Researcher: The target is a DsbE family thiol:disulfide interchange protein from Rhodospirillaceae. Its site is a mostly helical surface with a few adjoining loops, and the binder is an 82-residue minibinder.

Target sequence: MPSTLIDQPVPPTDLPGLRAGEAPLTDGEIKALAAKAPLLVNVFGSWCVPCRAEHPFLMELQKQGVTIIGLNQRDKPENAKAFLAALGDPFARIGIDAKGTASLEWGVYGVPETFVIDRAGTIRYRHVGAIDAEVLEEKLRPLLKSLAQ

Starting binder sequence: KYFSLTRFEKRGNIEFFAVIFSLRGRFYFKAVAAYRNPEGNLDYDVLKEFEEDGPLTEEQIEEALEEFERLIDEFYEKFLRR

Here is the predicted structure of the unmutated complex.
């Protein structure tokens, strides 16, 4: 089912930060970061098996200079931190969505999901399910490159 | 050229997974055990992780899957005997 948010601004977002000293994650901050370069918003949970499988591809994108923002859905902060410690932390910012209310604003029905945000703060693409090598090379990388021009 | 494959296996209360991918001329392997500790929180042990140069062959994929099974067996035996 297509997302009703494609070609719309990032939705209202105001979440506590996950990591020590991390400021709240807001839609204003997402837009500010996106203005510097197109970025990804990834909705994940430590309990989520497909999220574990996709994580190395998020790490690969981060190594290549892509900004990735995490929305940690319905998770314990301690478990999320253990997940990132074990698998690596690819996120520039992480917001805690303990009740799933922000994910609802993003139209997320399950995890993982990944959104591509352009420099105007507009959602340009939504990937439902785990990222794999094909999604990374055939969809995400070309789109991010195109939007960066 | 790219390739990726994920394997999952569960033994008792331990979830094992491996990610194998070839991307931009590099081969990547990571195997992890996920389980609940006595406090009820998730713990993860990285069983093995490495990267290599060069194209990924079918033989290397099979060797990686065999390695995953060996890592599972070793970890699970230690886990049962602690």
């Amino acid at each position: 089912m297509p997302s009703t948010l494609i070609d719309q601004p990032v939705p209202p977002t105001d979440l506590p930060g996950l990591r020590a000293g991390e400021a709240p994650l807001t839609d204003g901050e997402i837009k500010a970061l996106a203005a510097k370069a197109p970025l990804l918003v990834n909705v994940f949970g430590s309990w989520c098996v497909p999220c574990r499988a996709e994580h190395p591809f998020l790490m690969e994108l981060q190594k290549q200079g892509v900004t990735i923002i995490g929305l940690n859905q319905r998770d314990k902060p301690e478990n999320a931190k253990a997940f990132l410690a074990a698998l690596g932390d690819p996120f520039a910012r992480i917001g805690i969505d303990a009740k799933g209310t922000a994910s609802l604003e993003w139209g997320v029905y399950g995890v993982p999901e990944t959104f591509v945000i352009d420099r105007a703060g507009t959602i340009r693409y939504r990937h439902v399910g785990a990222i794999d090598a094909e999604v990374l090379e055939e969809k995400l990388r070309p789109l991010l490159k195109s939007l960066a021009q | 050229k790219y390739f990726s494959l994920t394997r999952f296996e569960k033994r008792g209360n331990i979830e094992f997974f491996a990610v194998i991918f070839s991307l931009r001329g590099r081969f990547y392997f990571k195997a992890v055990a996920a389980y609940r500790n006595p406090e009820g929180n998730l713990d993860y042990d990285v069983l093995k992780e490495f990267e290599e140069d060069g194209p990924l062959t079918e033989e290397q994929i099979e060797e990686a899957l065999e390695e995953f099974e060996r890592l599972i067996d070793e970890f699970y035996e230690k886990f049962l005997r602690r």

How do the two meet?

Modeller: Every structure here is computed, and each change in binding is a prediction rather than a measurement. The binder lays four strands across the site. Strand 2 puts F17, V19, F21 and L23 against target residues that include R52, A53, P56, F57 and E137. Strand 1 reaches the target helix carrying A133 and E138, while strand 4 meets target S46 and the stretch from N79 to A86. This is our initial template, the best design so far, on which a swap is made.

Researcher: What does F to L at position 17 do?

Modeller: Predicted affinity is much higher, and this design becomes the template. On strand 2, phenylalanine lay against target R52 and L87. Leucine keeps R52 but trades L87 for A53. Elsewhere, binder F21 gains target P56 and E60, binder L23 moves from target E60 to F57, and binder T6 loses target A53. The smaller hydrophobic side chain may let the strand settle more snugly along the helix.

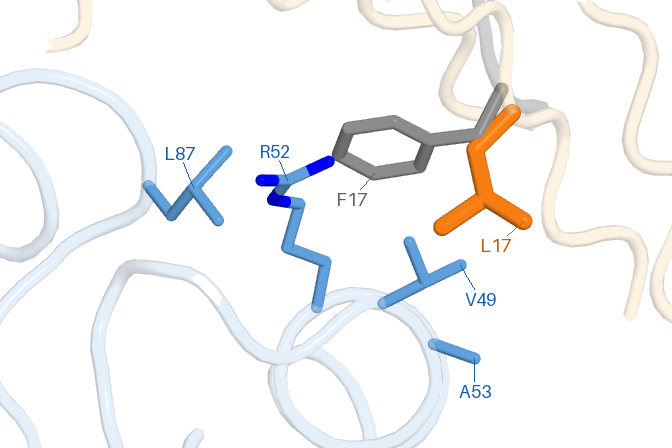
F to L at position 17, with the old side chain in gray, the new one in orange, and target V49, R52, A53 and L87 in blue. Throughout, dashed lines are the polar contacts of just the one model drawn; the text counts only contacts that most of the models share.

Researcher: And V to F at position 19, on the same strand?

Modeller: That is predicted to be strongly deleterious, so the template keeps valine. Valine nestles against target A53, P56 and F57, whereas the phenylalanine design cannot be placed reliably on the target. There are no new contacts to interpret, but a plausible inference is that the ring is too bulky for this spot.

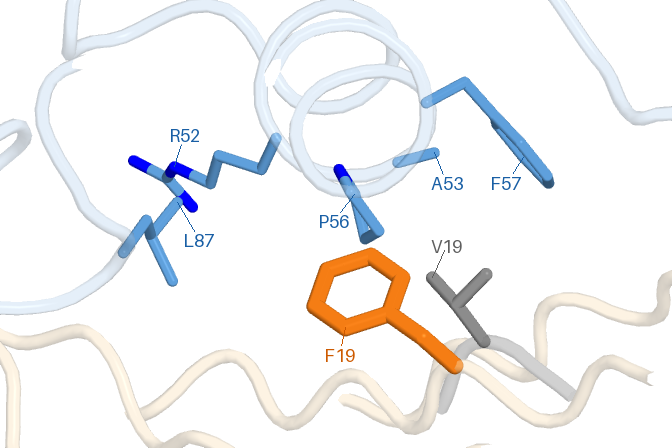
V to F at position 19, with target R52, A53, P56, F57 and L87.

Researcher: How does L to K at position 23 fare?

Modeller: Predicted affinity is far lower, and leucine stays. From strand 2, it touches target F57, A133 and E137. Lysine leaves these to form a salt bridge with target E60, which also brings it near the positive target K63. Binder Y2 loses its contact with target E134 and its hydrogen bond to E138. The new ion pair apparently cannot repay the lost nonpolar contact.

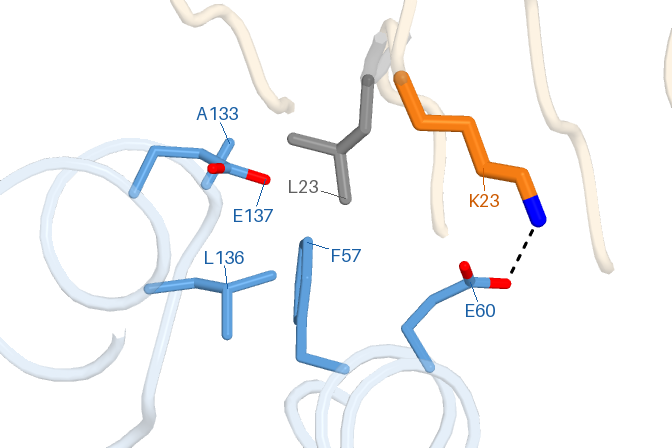
L to K at position 23, with target F57, E60, A133, L136 and E137.

Researcher: What about Y to F at position 44, on strand 4?

Modeller: This swap is predicted to be beneficial, and it joins L17 in the template. Tyrosine hydrogen-bonded to the backbone of target S46 and rested against R52, A82, F83 and A86. Phenylalanine gives up the bond but still touches all of those residues. Binder T6 regains target A53, and binder L42 picks up contact with target N79. A hydroxyl must shed water to enter an interface, so its bond may not have covered that cost here.

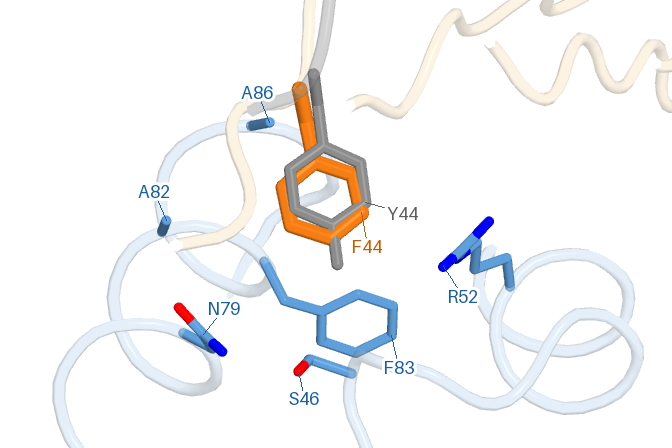
Y to F at position 44, with target S46, R52, N79, A82, F83 and A86.

Researcher: What follows from E to K at position 62?

Modeller: It is predicted to be neutral, and the template is unchanged. This position is on the binder's helix, where neither side chain has a lasting contact with the target. Binder T6 loses target A53 and binder E51 comes near the similarly charged target E60, with no evident cost.

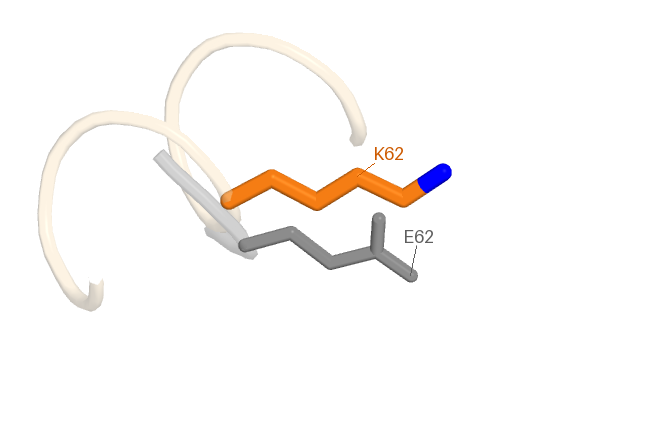
E to K at position 62, with no target residue near enough to draw.

Researcher: And E to K at position 58?

Modeller: Predicted affinity is essentially unchanged, so the swap is not kept. This helix position also makes no steady contact before or after, which probably explains why reversing its charge matters little. Binder T6 again slips off target A53.

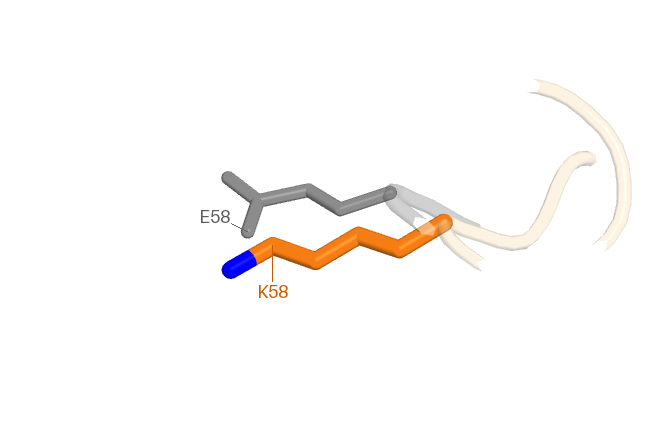
E to K at position 58, with no target residue within drawing range.

Researcher: What happens with G to D at position 40?

Modeller: The prediction is neutral, and glycine remains. On strand 4, glycine only grazes target K76, while aspartate makes a backbone hydrogen bond with it. Binder T6 loses target A53, and binder E51 approaches target E60. A bond at the rim competes with water, which may be why it adds so little.

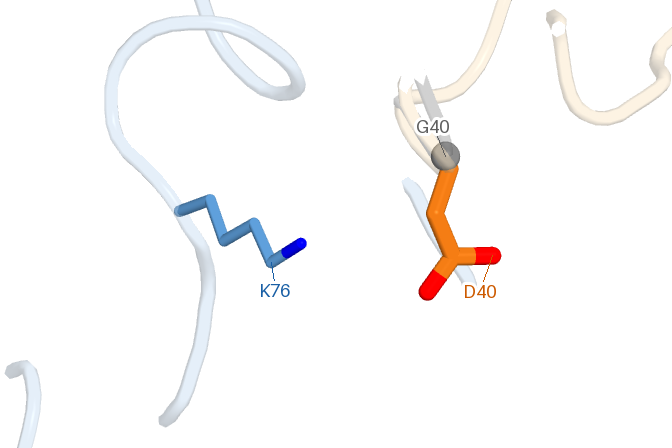
G to D at position 40, with target K76.

Researcher: Position 24 is in a binder loop. What does R to Y do there?

Modeller: Predicted affinity stays about level, so the template keeps arginine. Arginine sits near the positive target R141. Tyrosine removes that pairing, contacts target E60 and E137, and hydrogen-bonds to Q64 and E137. However, binder F21 loses target E60, binder L23 loses target A133, and binder Y28 shifts from target E60 to P56. The gains and losses may cancel.

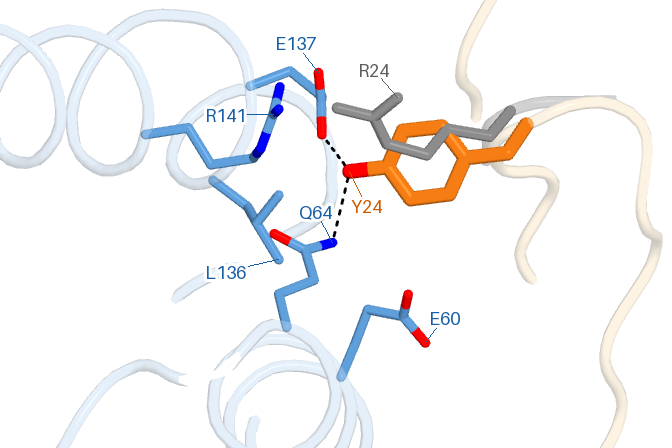
R to Y at position 24, with target E60, Q64, L136, E137 and R141.

Researcher: And next door, L to Y at position 23?

Modeller: This one is predicted to be deleterious and is dropped. Tyrosine touches target E60, L136 and E137 and hydrogen-bonds to E137 and R141, but gives up leucine's contacts with F57 and A133. Binder F21 and Y28 both lose target E60, with Y28 moving to target P56. Lysine also abandoned target F57 and A133, suggesting that leucine's fit there is worth more than added polar bonds.

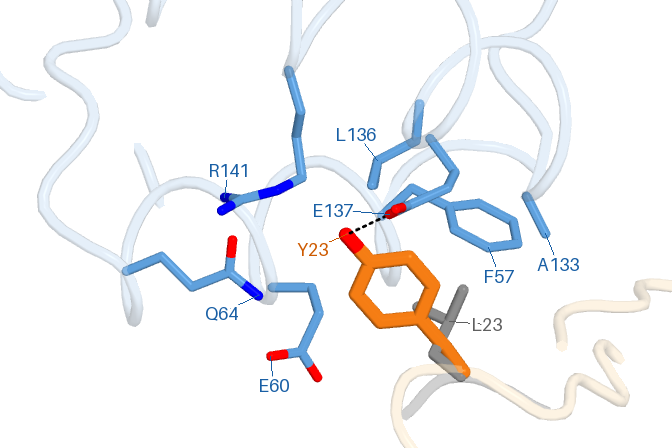
L to Y at position 23, with target F57, E60, Q64, A133, L136, E137 and R141.

Researcher: How does the design with F to I at position 21 compare?

Modeller: Its predicted affinity is about that of the template, which stands. Phenylalanine on strand 2 covers target P56, F57 and E60, and isoleucine retains P56 and F57. Binder Y28 gains target P56 as binder V19 loses it, and binder L23 loses target F57 and A133. Those last losses carry no clear penalty here, so contacts alone do not fully explain the results at position 23.

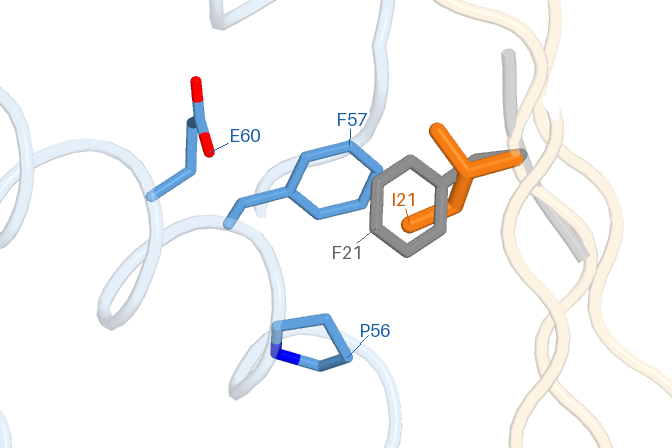
F to I at position 21, with target P56, F57 and E60.

Researcher: What about F to Y at position 3, on strand 1?

Modeller: The swap is predicted to be neutral and is not carried forward. Either ring only brushes target A133, so the hydroxyl seems to have little to engage. Binder T6 loses target A53, and binder E51 moves near target E60.

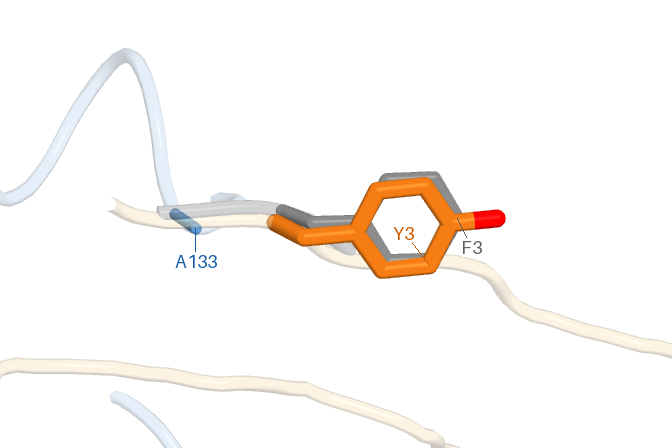
F to Y at position 3, with target A133.

Researcher: And R to A at position 36, on strand 3?

Modeller: Predicted affinity hardly moves, and the template stays. Arginine has only a glancing contact with target N79, and alanine has no consistent one. Binder T6 also loses target A53. The long side chain appears to contribute little to the interface.

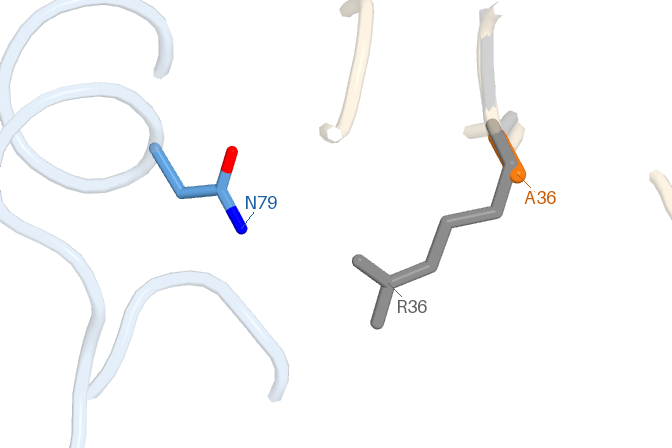
R to A at position 36, with target N79.

Researcher: What does F to M at position 21 give?

Modeller: A neutral prediction, so phenylalanine remains. Methionine holds target P56 and F57 but not E60, while binder Y28 shifts from target E60 to P56. Together with isoleucine, this suggests that the position can use several hydrophobic shapes and does not require a ring.

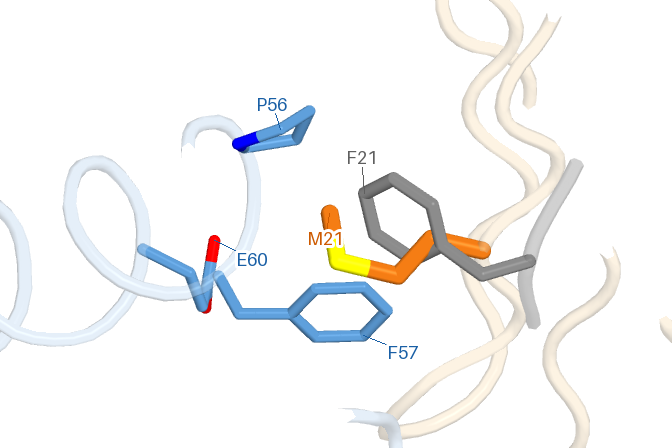
F to M at position 21, with target P56, F57 and E60.

Researcher: How about Y to F at position 2?

Modeller: There is no appreciable change in predicted affinity, and tyrosine is retained. On strand 1, both rings lie against target A133, E134, E137 and E138, but phenylalanine cannot hydrogen-bond to E138. Binder T6 loses target A53, and binder E51 nears target E60. The hydroxyl seems dispensable, although removing it lacks the predicted benefit seen at position 44.

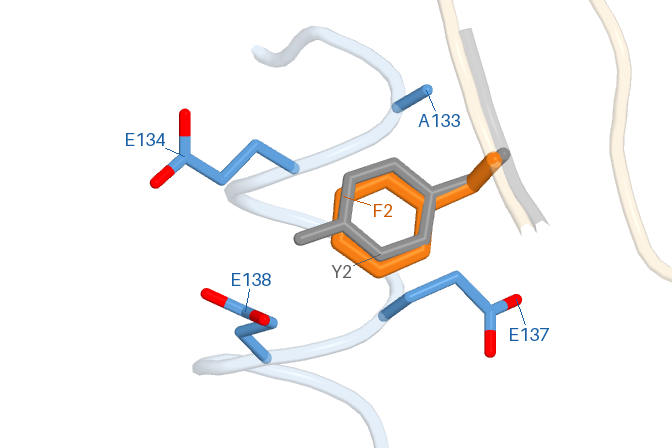
Y to F at position 2, with target A133, E134, E137 and E138.

Researcher: What is the outcome of V to D at position 19?

Modeller: Predicted affinity is much lower, so valine stays. In this template it touches target A53 and P56, while the aspartate design has no dependable bound arrangement. Aspartate is close to valine in size, so burying a charge against nonpolar residues is the likely problem. Given the phenylalanine result, this spot seems to need a side chain that is both small and hydrophobic.

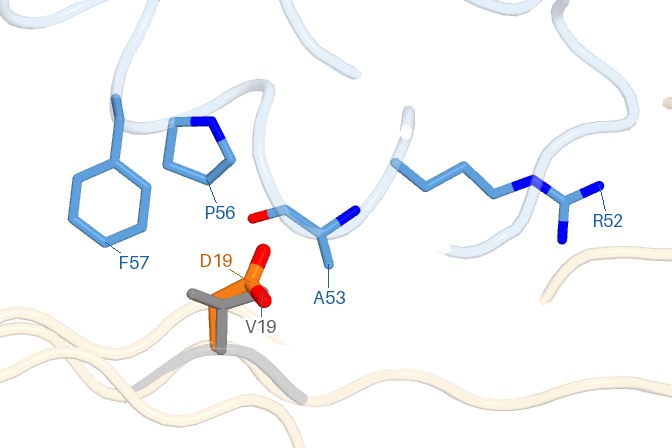
V to D at position 19, laid onto the earlier design's pose, with target R52, A53, P56 and F57.

Researcher: And R to K at position 24?

Modeller: It is predicted to be neutral and is not adopted. Lysine, like arginine, leaves a positive charge near target R141, so the loop's chemistry changes little. Binder T6 loses target A53, as in several other neutral designs.

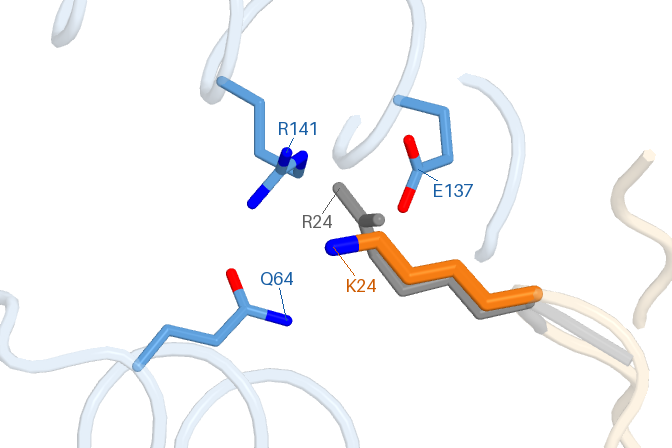
R to K at position 24, with target Q64, E137 and R141.

Researcher: Which design is best overall?

Modeller: The one combining F to L at position 17 with Y to F at position 44. Its predicted affinity is far higher than that of the starting binder, and its interface is modelled with confidence.

Final binder sequence: KYFSLTRFEKRGNIEFLAVIFSLRGRFYFKAVAAYRNPEGNLDFDVLKEFEEDGPLTEEQIEEALEEFERLIDEFYEKFLRR

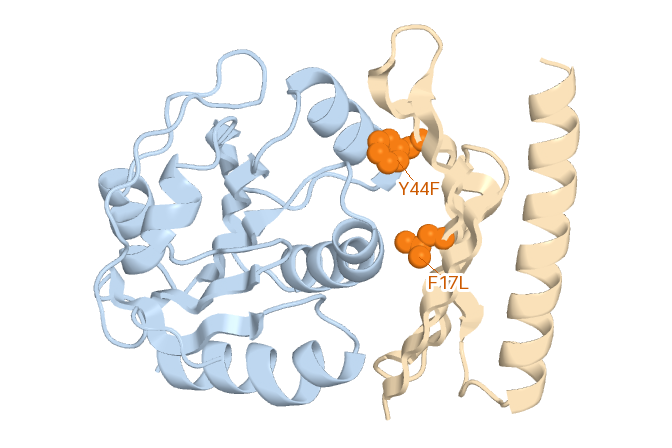
The whole final complex, with the target in pale blue, the binder in pale orange, and the changed side chains L17 and F44 as orange spheres.

Researcher: So what does this target want from a binder?

Modeller: The predictions favor a closely fitted hydrophobic row on strand 2, facing target A53, P56, F57 and A133. That means leucine over phenylalanine at binder position 17, a small nonpolar valine at 19, and leucine at 23, while 21 accepts phenylalanine, isoleucine or methionine. Aromatic rings flank this row: phenylalanine is preferred to tyrosine at 44, against target A82, F83 and A86, and either serves at 2. The salt bridge from binder E15 to target R52 and the hydrogen bond from binder S4 to the backbone of target A133 persist, though no swap tests them.

The predictions argue against bulk or charge at 19, and against trading leucine at 23 for lysine or tyrosine, even when new polar bonds form. Swaps on the binder's helix and at the rim make little difference, so the favored approach is to get the size and nonpolar character of the central side chains matched to the target first.